# Editing a helical minibinder against a CHRD domain-containing protein

The target, a CHRD domain-containing protein from Bacteroidota (possibly one domain of it): MHKNFLLLPLLALLLAFTACEKEEYTISEPESQSFKTNDLAKAHKTKDRYVADLMSLNNSGVMGQAILTLEDGMLTVHIEASGMVPNVAHAQHIHGHTDSPRASVCPPPAADTNDDGMISVAEGVPFYGGILLALTPFPVADADGNIDYTNTFEYTGDLGQLQKRVIVLHGGNFDGEFIPSLPVACGKISVKK

The starting design, a 63-residue minibinder: MPLSFKERRKRLQERLDELYDAAMKIAMEAGDDELREQAEELSKEIIDLFQKYSDLEAERERR

Predicted complex (target, then binder):
């Protein structure tokens, strides 16, 4: 909550003067004892923020950004995107690998293994993983192809470390047909301060 | 005409993509919350199958 980080302590005097410098030369930790998980750092982590820059997949032209806020076990997801097929609902999910510690990544162009110009969900899954959270209700893009979505969800253990996850937006035109499942944008979630 | 392993794998992926797309259409067009939630759960299970298949392939390649 407060922005005053106690005046940014030095390592010199852990407890002495402004008290904010007492972590400098403690020997309480092996070599990394300069600082415990002091209340200063923890106090500023009561609300965690994340960002994902949504980059086009499958030549969709979709671009956007997601802002995620985790506070008190609740995850608020805000997504703005453009270039969506207008006037239809678009599915959107948080994806991740839960059977291993590996982080999800967005599919590279080489993921189009059948060279048909499309990275299908089946071709994308090895990179972004399964669905961890459906970001419902799925937004309907407006007449200009824009979405502006916000909703709040319970933070579950399956989501784990959000910086290991990606967001995928779906629904695009391919060969003259709207394909609701077509991945049209992907963004890796990273920590934001 | 017999299909190679690579061609059979590609066809399997295409069928799984079609099944996933059908489940998503149901979820997006559902008129009530219960049907929508069931279709979303089905979509998740289909994706989980893709994940398991992909993991088994990666493990086999390391042999």
């Amino acid at each position: 909550m407060h922005k005053n980080f106690l005046l940014l302590p030095l390592l010199a005097l852990l407890l002495a003067f402004t008290a904010c410098e007492k972590e400098e030369y403690t020997i309480s930790e092996p070599e990394s004892q300069s600082f415990k998980t002091n209340d200063l750092a923890k106090a500023h982590k009561t609300k965690d923020r994340y960002v994902a820059d949504l980059m086009s997949l499958n030549n969709s032209g979709v671009m956007g950004q997601a802002i995620l806020t985790l506070e008190d076990g609740m995850l608020t997801v805000h997504i703005e995107a453009s270039g969506m097929v207008p006037n239809v609902a678009h599915a959107q999910h948080i994806h991740g690998h839960t059977d291993s510690p590996r982080a999800s990544v967005c599919p590279p162009p080489a993921a189009d293994t059948n060279d048909d110009g499309m990275i299908s969900v089946a071709e994308g899954v090895p990179f972004y993983g399964g669905i961890l959270l459906a970001l419902t209700p799925f937004p309907v893009a407006d007449a200009d192809g824009n979405i502006d979505y916000t909703n709040t969800f319970e933070y579950t253990g399956d989501l784990g470390q959000l910086q290991k996850r990606v967001i995928v937006l779906h629904g695009g035109n391919f060969d003259g047909e709207f394909i609701p499942s077509l991945p049209v944008a992907c963004g890796k979630i990273s920590v934001k301060k | 005409m017999p299909l190679s392993f690579k061609e059979r794998r590609k066809r399997l992926q295409e069928r799984l993509d079609e099944l996933y797309d059908a489940a998503m259409k149901i979820a997006m067009e559902a008129g009530d919350d219960e049907l929508r939630e069931q279709a979303e759960e089905l979509s998740k299970e289909i994706i989980d199958l893709f994940q398991k298949y992909s993991d088994l392939e990666a493990e086999r390649e390391r042999r």

The site combined a nonpolar patch, around target V121, A122, V125 and I131, with a neighbouring surface formed by A89, H90, A91, F138 and P180. Target S120, S181 and H97 offered hydrogen bonds, and D99 and R102 supplied opposite charges. The binder laid two helices across this site.

All structures and effects on binding here were computed predictions, not measurements. Each variant was made from the running best, initially the starting design, and its edits were carried forward only where stated.

## 1. E40Q

Binder E40, on helix 2, rested against target F138. Swapping its acid for an amide was predicted to leave binding about the same. Q40 only grazed target A134, T136 and F138, suggesting that neither the charge nor the original packing mattered much.

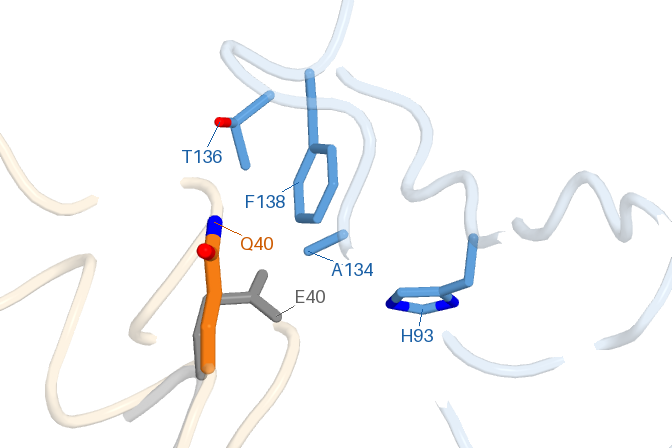
E40Q, with the old side chain in gray, the new one in orange, and target H93, A134, T136 and F138 in blue. In every panel, a dashed line is a polar contact in that particular model; the text follows the consensus of the predictions, so the two can differ.

## 2. D17L+D55E

Binder D17, on helix 1, hydrogen-bonded to target S120 and the backbone of V121 and A122. Binder D55 formed a salt bridge with target R102, close to the like-charged D99. The pair of edits was predicted to diminish binding severely. No reliable pose emerged. Leucine cannot make the aspartate's hydrogen bonds, a plausible cause, though this variant could not separate the edits.

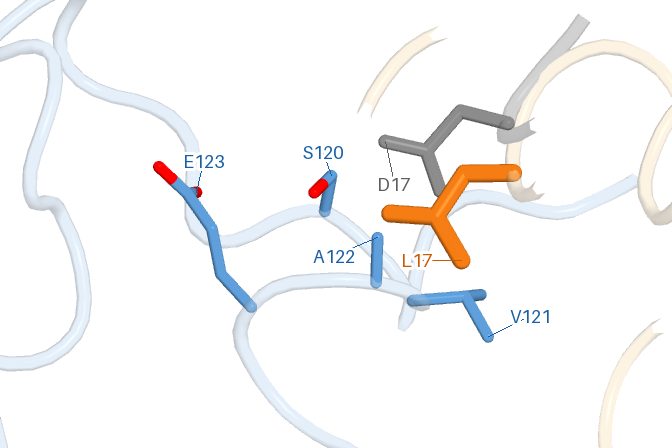
D17L, laid onto the earlier pose, beside target S120, V121, A122 and E123.

## 3. D17L+D21W

Here the edit at D17, the partner of target S120–A122, came with one at binder D21, which hydrogen-bonded to the side chain and backbone of target S181. Together they were predicted to impair binding greatly, and the binder could not be placed with confidence. Losing both sets of polar contacts was probably responsible, perhaps compounded by the bulk of tryptophan.

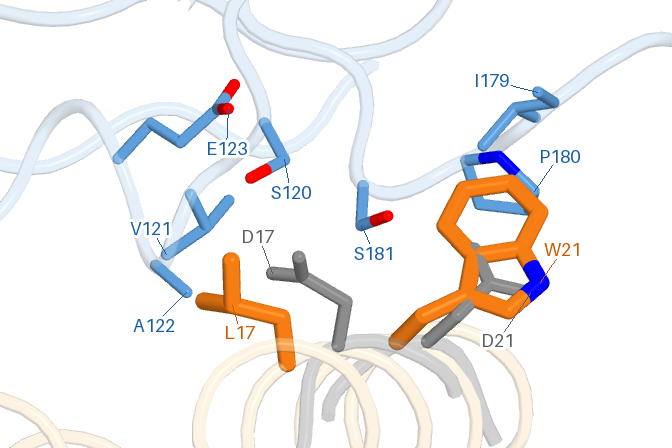
D17L+D21W, laid onto the earlier pose, with target S120–E123 and I179–S181.

## 4. D55E

This edit lengthened the binder's acid near target R102 and D99. Predicted binding hardly moved. E55 held no persistent contact, so the salt bridge looked dispensable, and D17L became the likely source of the loss in variant 2.

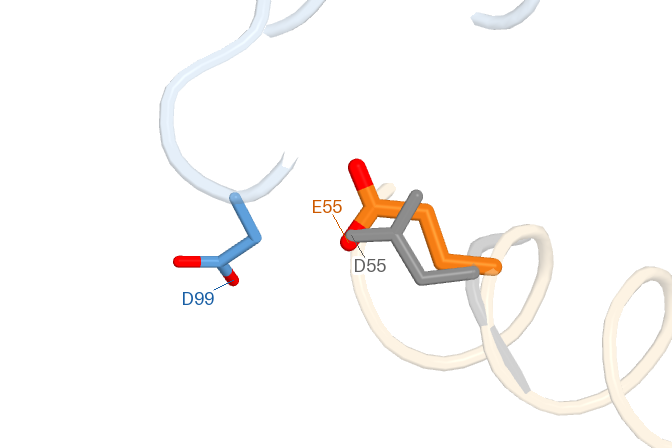
D55E near target D99, with the old binder laid onto the new pose.

## 5. I47A

Binder I47, on helix 2, lay against target V121, V125 and G130. Trimming it to alanine made little difference to predicted binding. A47 just brushed target V125, G130 and I131, while binder M28 picked up target P180. Either the isoleucine contributed little, or small adjustments elsewhere made up for it.

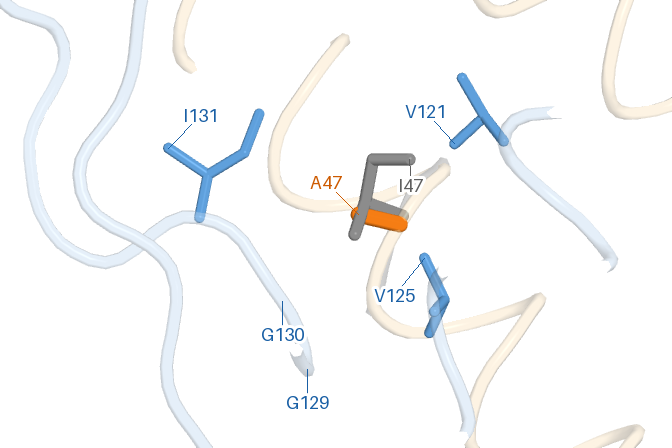
I47A among target V121, V125, G129, G130 and I131.

## 6. D21I

A branched hydrocarbon replaced the binder aspartate that hydrogen-bonded to target S181. The edit was predicted to impair binding. There was no dependable pose to inspect, but the result suggested that S181 needed a polar partner here.

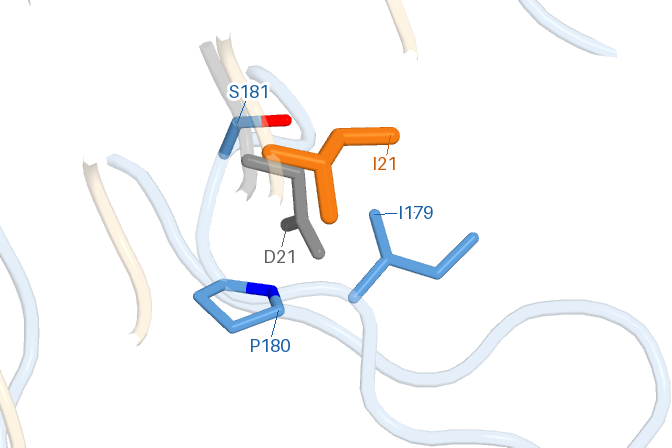
D21I beside target I179, P180 and S181.

## 7. Y20D+S54T

Binder Y20 leaned on target V121 and S181, and binder S54 lightly touched target P126. With both edited, predicted binding was essentially unchanged. D20 scarcely reached the tyrosine's partners, and T54 had no lasting contact. Packing was redistributed: binder M28, for example, traded target H90 for P180, and binder K44 settled against target I131. The aromatic ring appeared unnecessary in this setting.

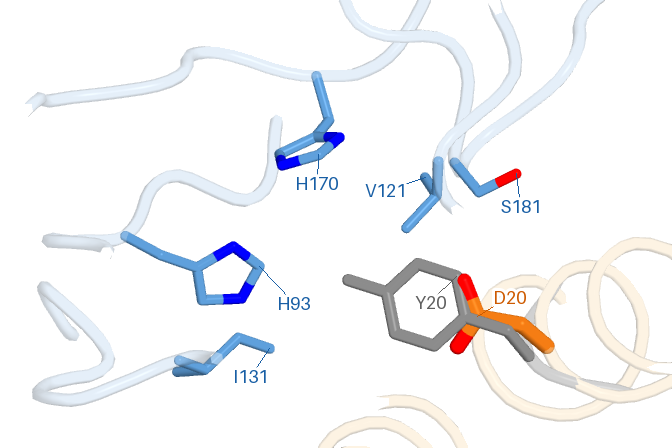
Y20D with target H93, V121, I131, H170 and S181.

## 8. A27V

Binder A27, on helix 1, had no consistent contact with the target. Valine there was predicted to improve binding, and this variant became the running best. V27 reached target F138, where its extra methyl groups probably gave the ring a suitable nonpolar neighbour. Binder Q51 also gained packing with target G129, while binder E40, D21 and M24 lost theirs with F138, S181 and H170, respectively.

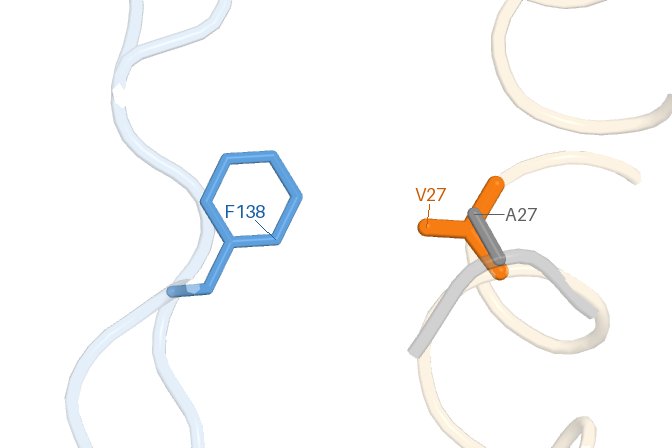
A27V beside target F138.

## 9. Q13K+F50M

Binder Q13 touched target A122, and binder F50 covered A122 and V125. The two edits were predicted to boost binding, and both joined A27V in the running best. K13 only skimmed target T113 and A122, whereas M50 kept the ring's partners and added V121, which binder I47 gave up. Flexible methionine may have fitted this patch more closely, but the gain could not be assigned to either edit alone.

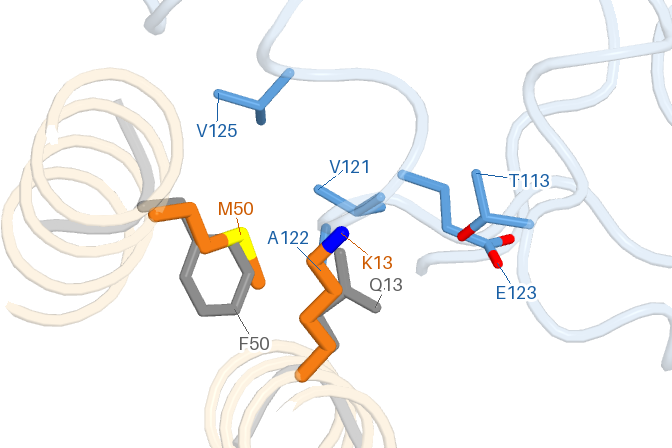
Q13K+F50M with target T113, V121, A122, E123 and V125.

## 10. I47W

In the running best, binder I47 sat against target V125, G130 and I131. Tryptophan was predicted to diminish binding sharply, and left the pose uncertain. Since alanine had been tolerated, the likeliest explanation was a size limit: close to the target's backbone at G130, an indole may have had no room.

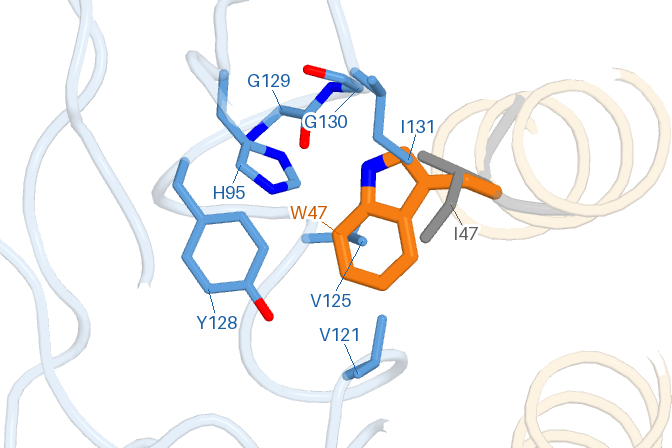
I47W, laid onto the earlier pose, among target H95, V121, V125 and Y128–I131.

## 11. D17H+Y20L

Binder D17 hydrogen-bonded to target S120–A122, while binder Y20 contacted V121 and S181. This combination was predicted to impair binding severely. L20 kept the tyrosine's partners and H17 still lay against S120–A122, but it hydrogen-bonded only to the A122 backbone. The pose shifted, and binder K10, M28 and I47 lost target N114, F138 and V125, respectively. Position 20 had already tolerated a drastic edit, so suspicion fell on D17H, although it was not tested alone.

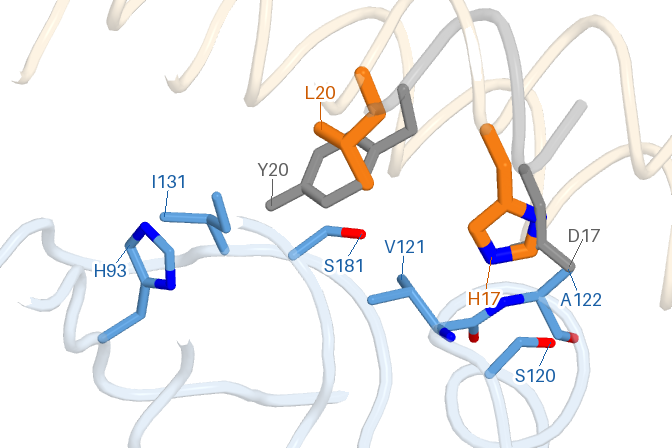
D17H+Y20L with target H93, S120–A122, I131 and S181.

## 12. M50V

Binder M50 spanned target V121, A122 and V125. Shortening it to valine was predicted to diminish binding. V50 no longer reached V121, and although binder I47 regained that contact, it apparently did not substitute for the reach of methionine.

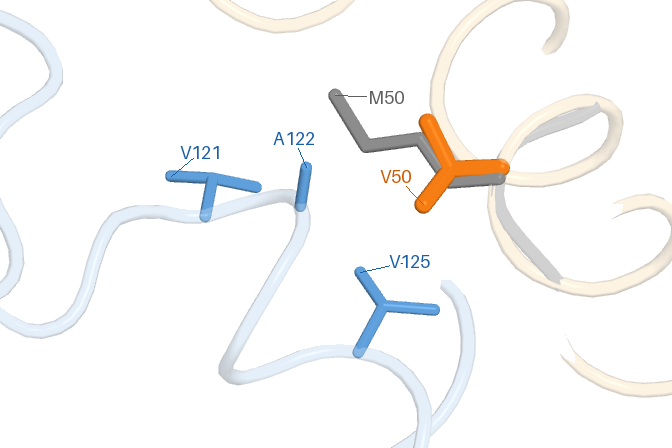
M50V against target V121, A122 and V125.

## 13. S43Q

Binder S43, on helix 2, made no sustained contact with the target. Glutamine was predicted to improve binding and was carried into the running best. Q43 itself made only glancing contact with target H93 and I131, too little to explain the result clearly. The benefit may have been indirect: binder M24 gained target A91 and P180, and binder I47 gained V121, though binder Q51 lost V125.

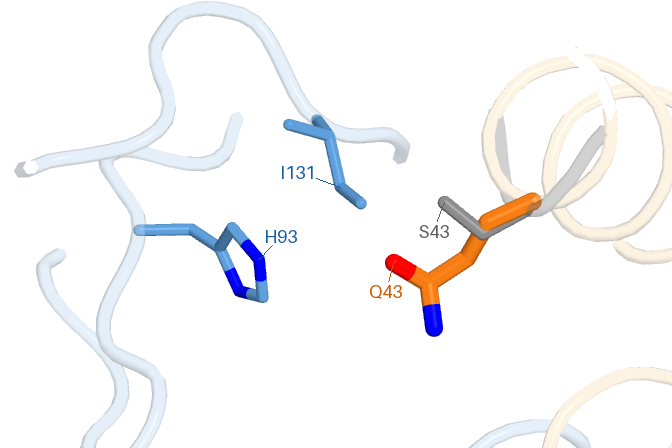
S43Q near target H93 and I131.

## 14. M28F

Binder M28, on helix 1, nestled against target A89, H90 and F138. An aromatic ring in its place was predicted to impair binding. F28 kept A89 and F138, lost H90, and added A91 and P180. The contacts alone did not explain the loss, though a rigid ring may have suited this loop surface less well than a flexible chain.

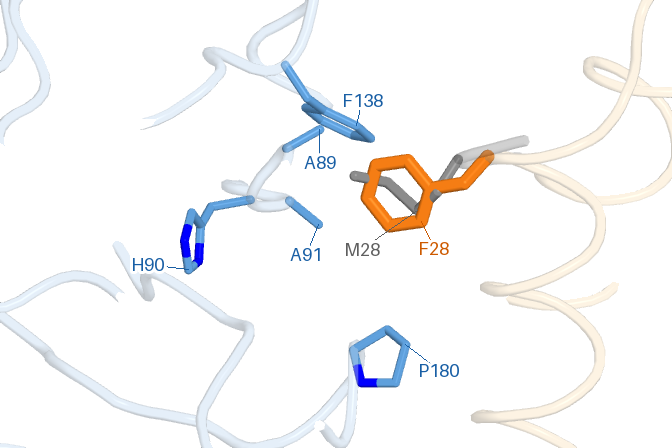
M28F with target A89, H90, A91, F138 and P180.

## 15. Q51D

Binder Q51 hydrogen-bonded to target H97. The shorter, charged aspartate was predicted to diminish binding. Yet D51 kept that bond, formed a salt bridge with target R102 and touched V125. The cost of partly stripping water from a carboxylate may have outweighed these apparently favorable contacts.

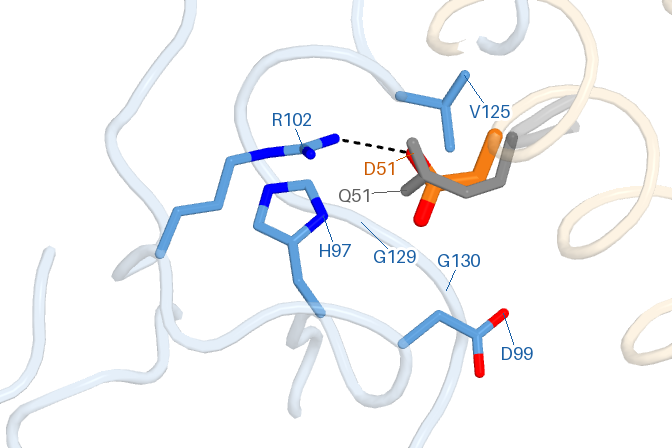
Q51D with target H97, D99, R102, V125, G129 and G130.

## 16. D55A

This edit removed the binder's charge next to target R102 and D99. Binding was predicted to stay roughly level. A55 made slight contact with D99, and binder Q51 gained a hydrogen bond to target T98 and packing with G129. As with D55E, giving up an attraction and a repulsion together may have had little net effect.

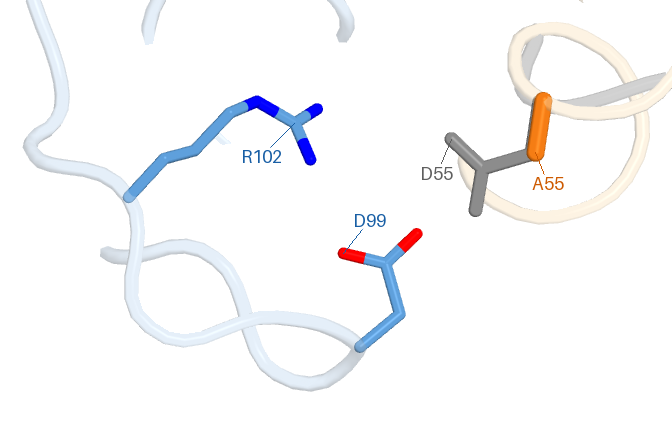
D55A near target D99 and R102.

## 17. M50Y

Tyrosine replaced the binder methionine lying across target V121, A122 and V125. It was predicted to impair binding greatly. Y50 touched only A122, and binder D17 lost its hydrogen bonds to target S120–A122. Phenylalanine had coexisted with those bonds in the starting design, so the added hydroxyl, or the ring's fit in this edited binder, probably disturbed the seating.

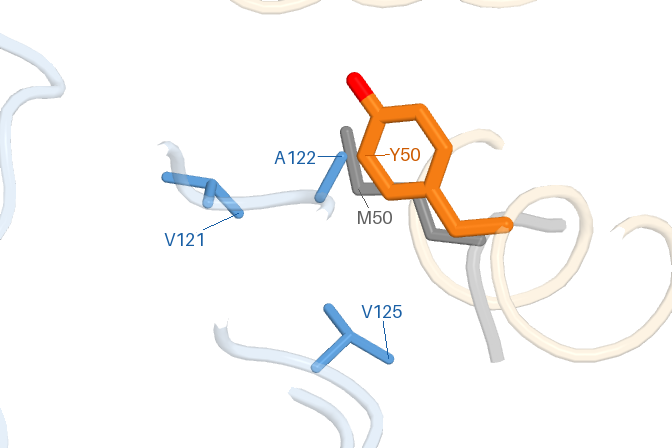
M50Y beside target V121, A122 and V125.

## 18. M24E+M28F

Binder M24 lay on target A91, P180 and S181, and binder M28 on A89, H90 and F138. Editing both was predicted to diminish binding by a wide margin. E24 retained only P180, while F28 touched A89, H90, A91 and F138. The loss exceeded that of M28F alone, suggesting an extra penalty for putting a charge against a largely nonpolar surface.

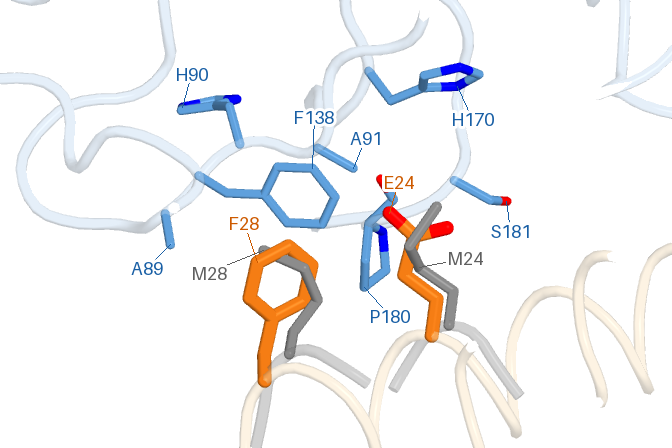
M24E+M28F with target A89–A91, F138, H170, P180 and S181.

## The overall best design

Variant 13, carrying Q13K+A27V+S43Q+F50M, was the overall best. Its edits were predicted to boost binding greatly over the start, and its interface was modelled with confidence.

Its sequence: MPLSFKERRKRLKERLDELYDAAMKIVMEAGDDELREQAEELQKEIIDLMQKYSDLEAERERR

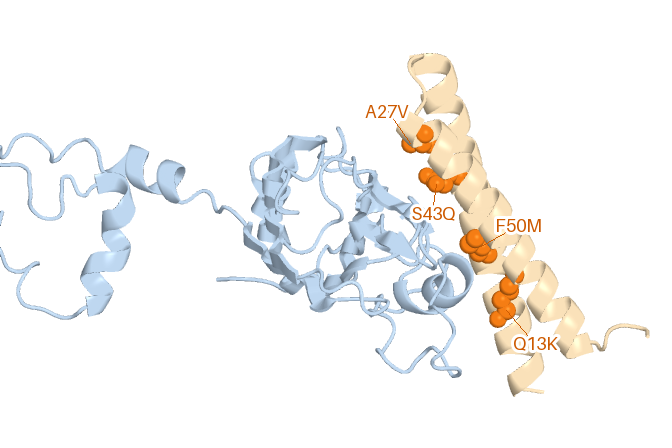
The whole final complex, with the target in pale blue, the binder in pale orange and the side chains that differ from the start as orange spheres.

## What this target wants from a binder

The predictions favored specific hydrogen bonds alongside flexible nonpolar packing. The binder's polar anchors were aspartate at 17 for target S120–A122, aspartate at 21 for S181, and neutral glutamine at 51 for H97. Methionine was the preferred residue of those tried at binder 50, across target V121, A122 and V125, and at binder 24 and 28, against the loops bearing A89–A91, F138 and P180.

Valine at binder 27 and glutamine at 43 were each favored, although neither was a prominent contact in the final model. Lysine at 13 was tested only alongside F50M. Binder positions 20, 40, 54 and 55 tolerated at least some change, and 47 could shrink.

The predictions argued against replacing either anchoring aspartate, and against tryptophan at binder 47, tyrosine or valine at 50, phenylalanine at 28, and an acid at 51 or, probably, at 24.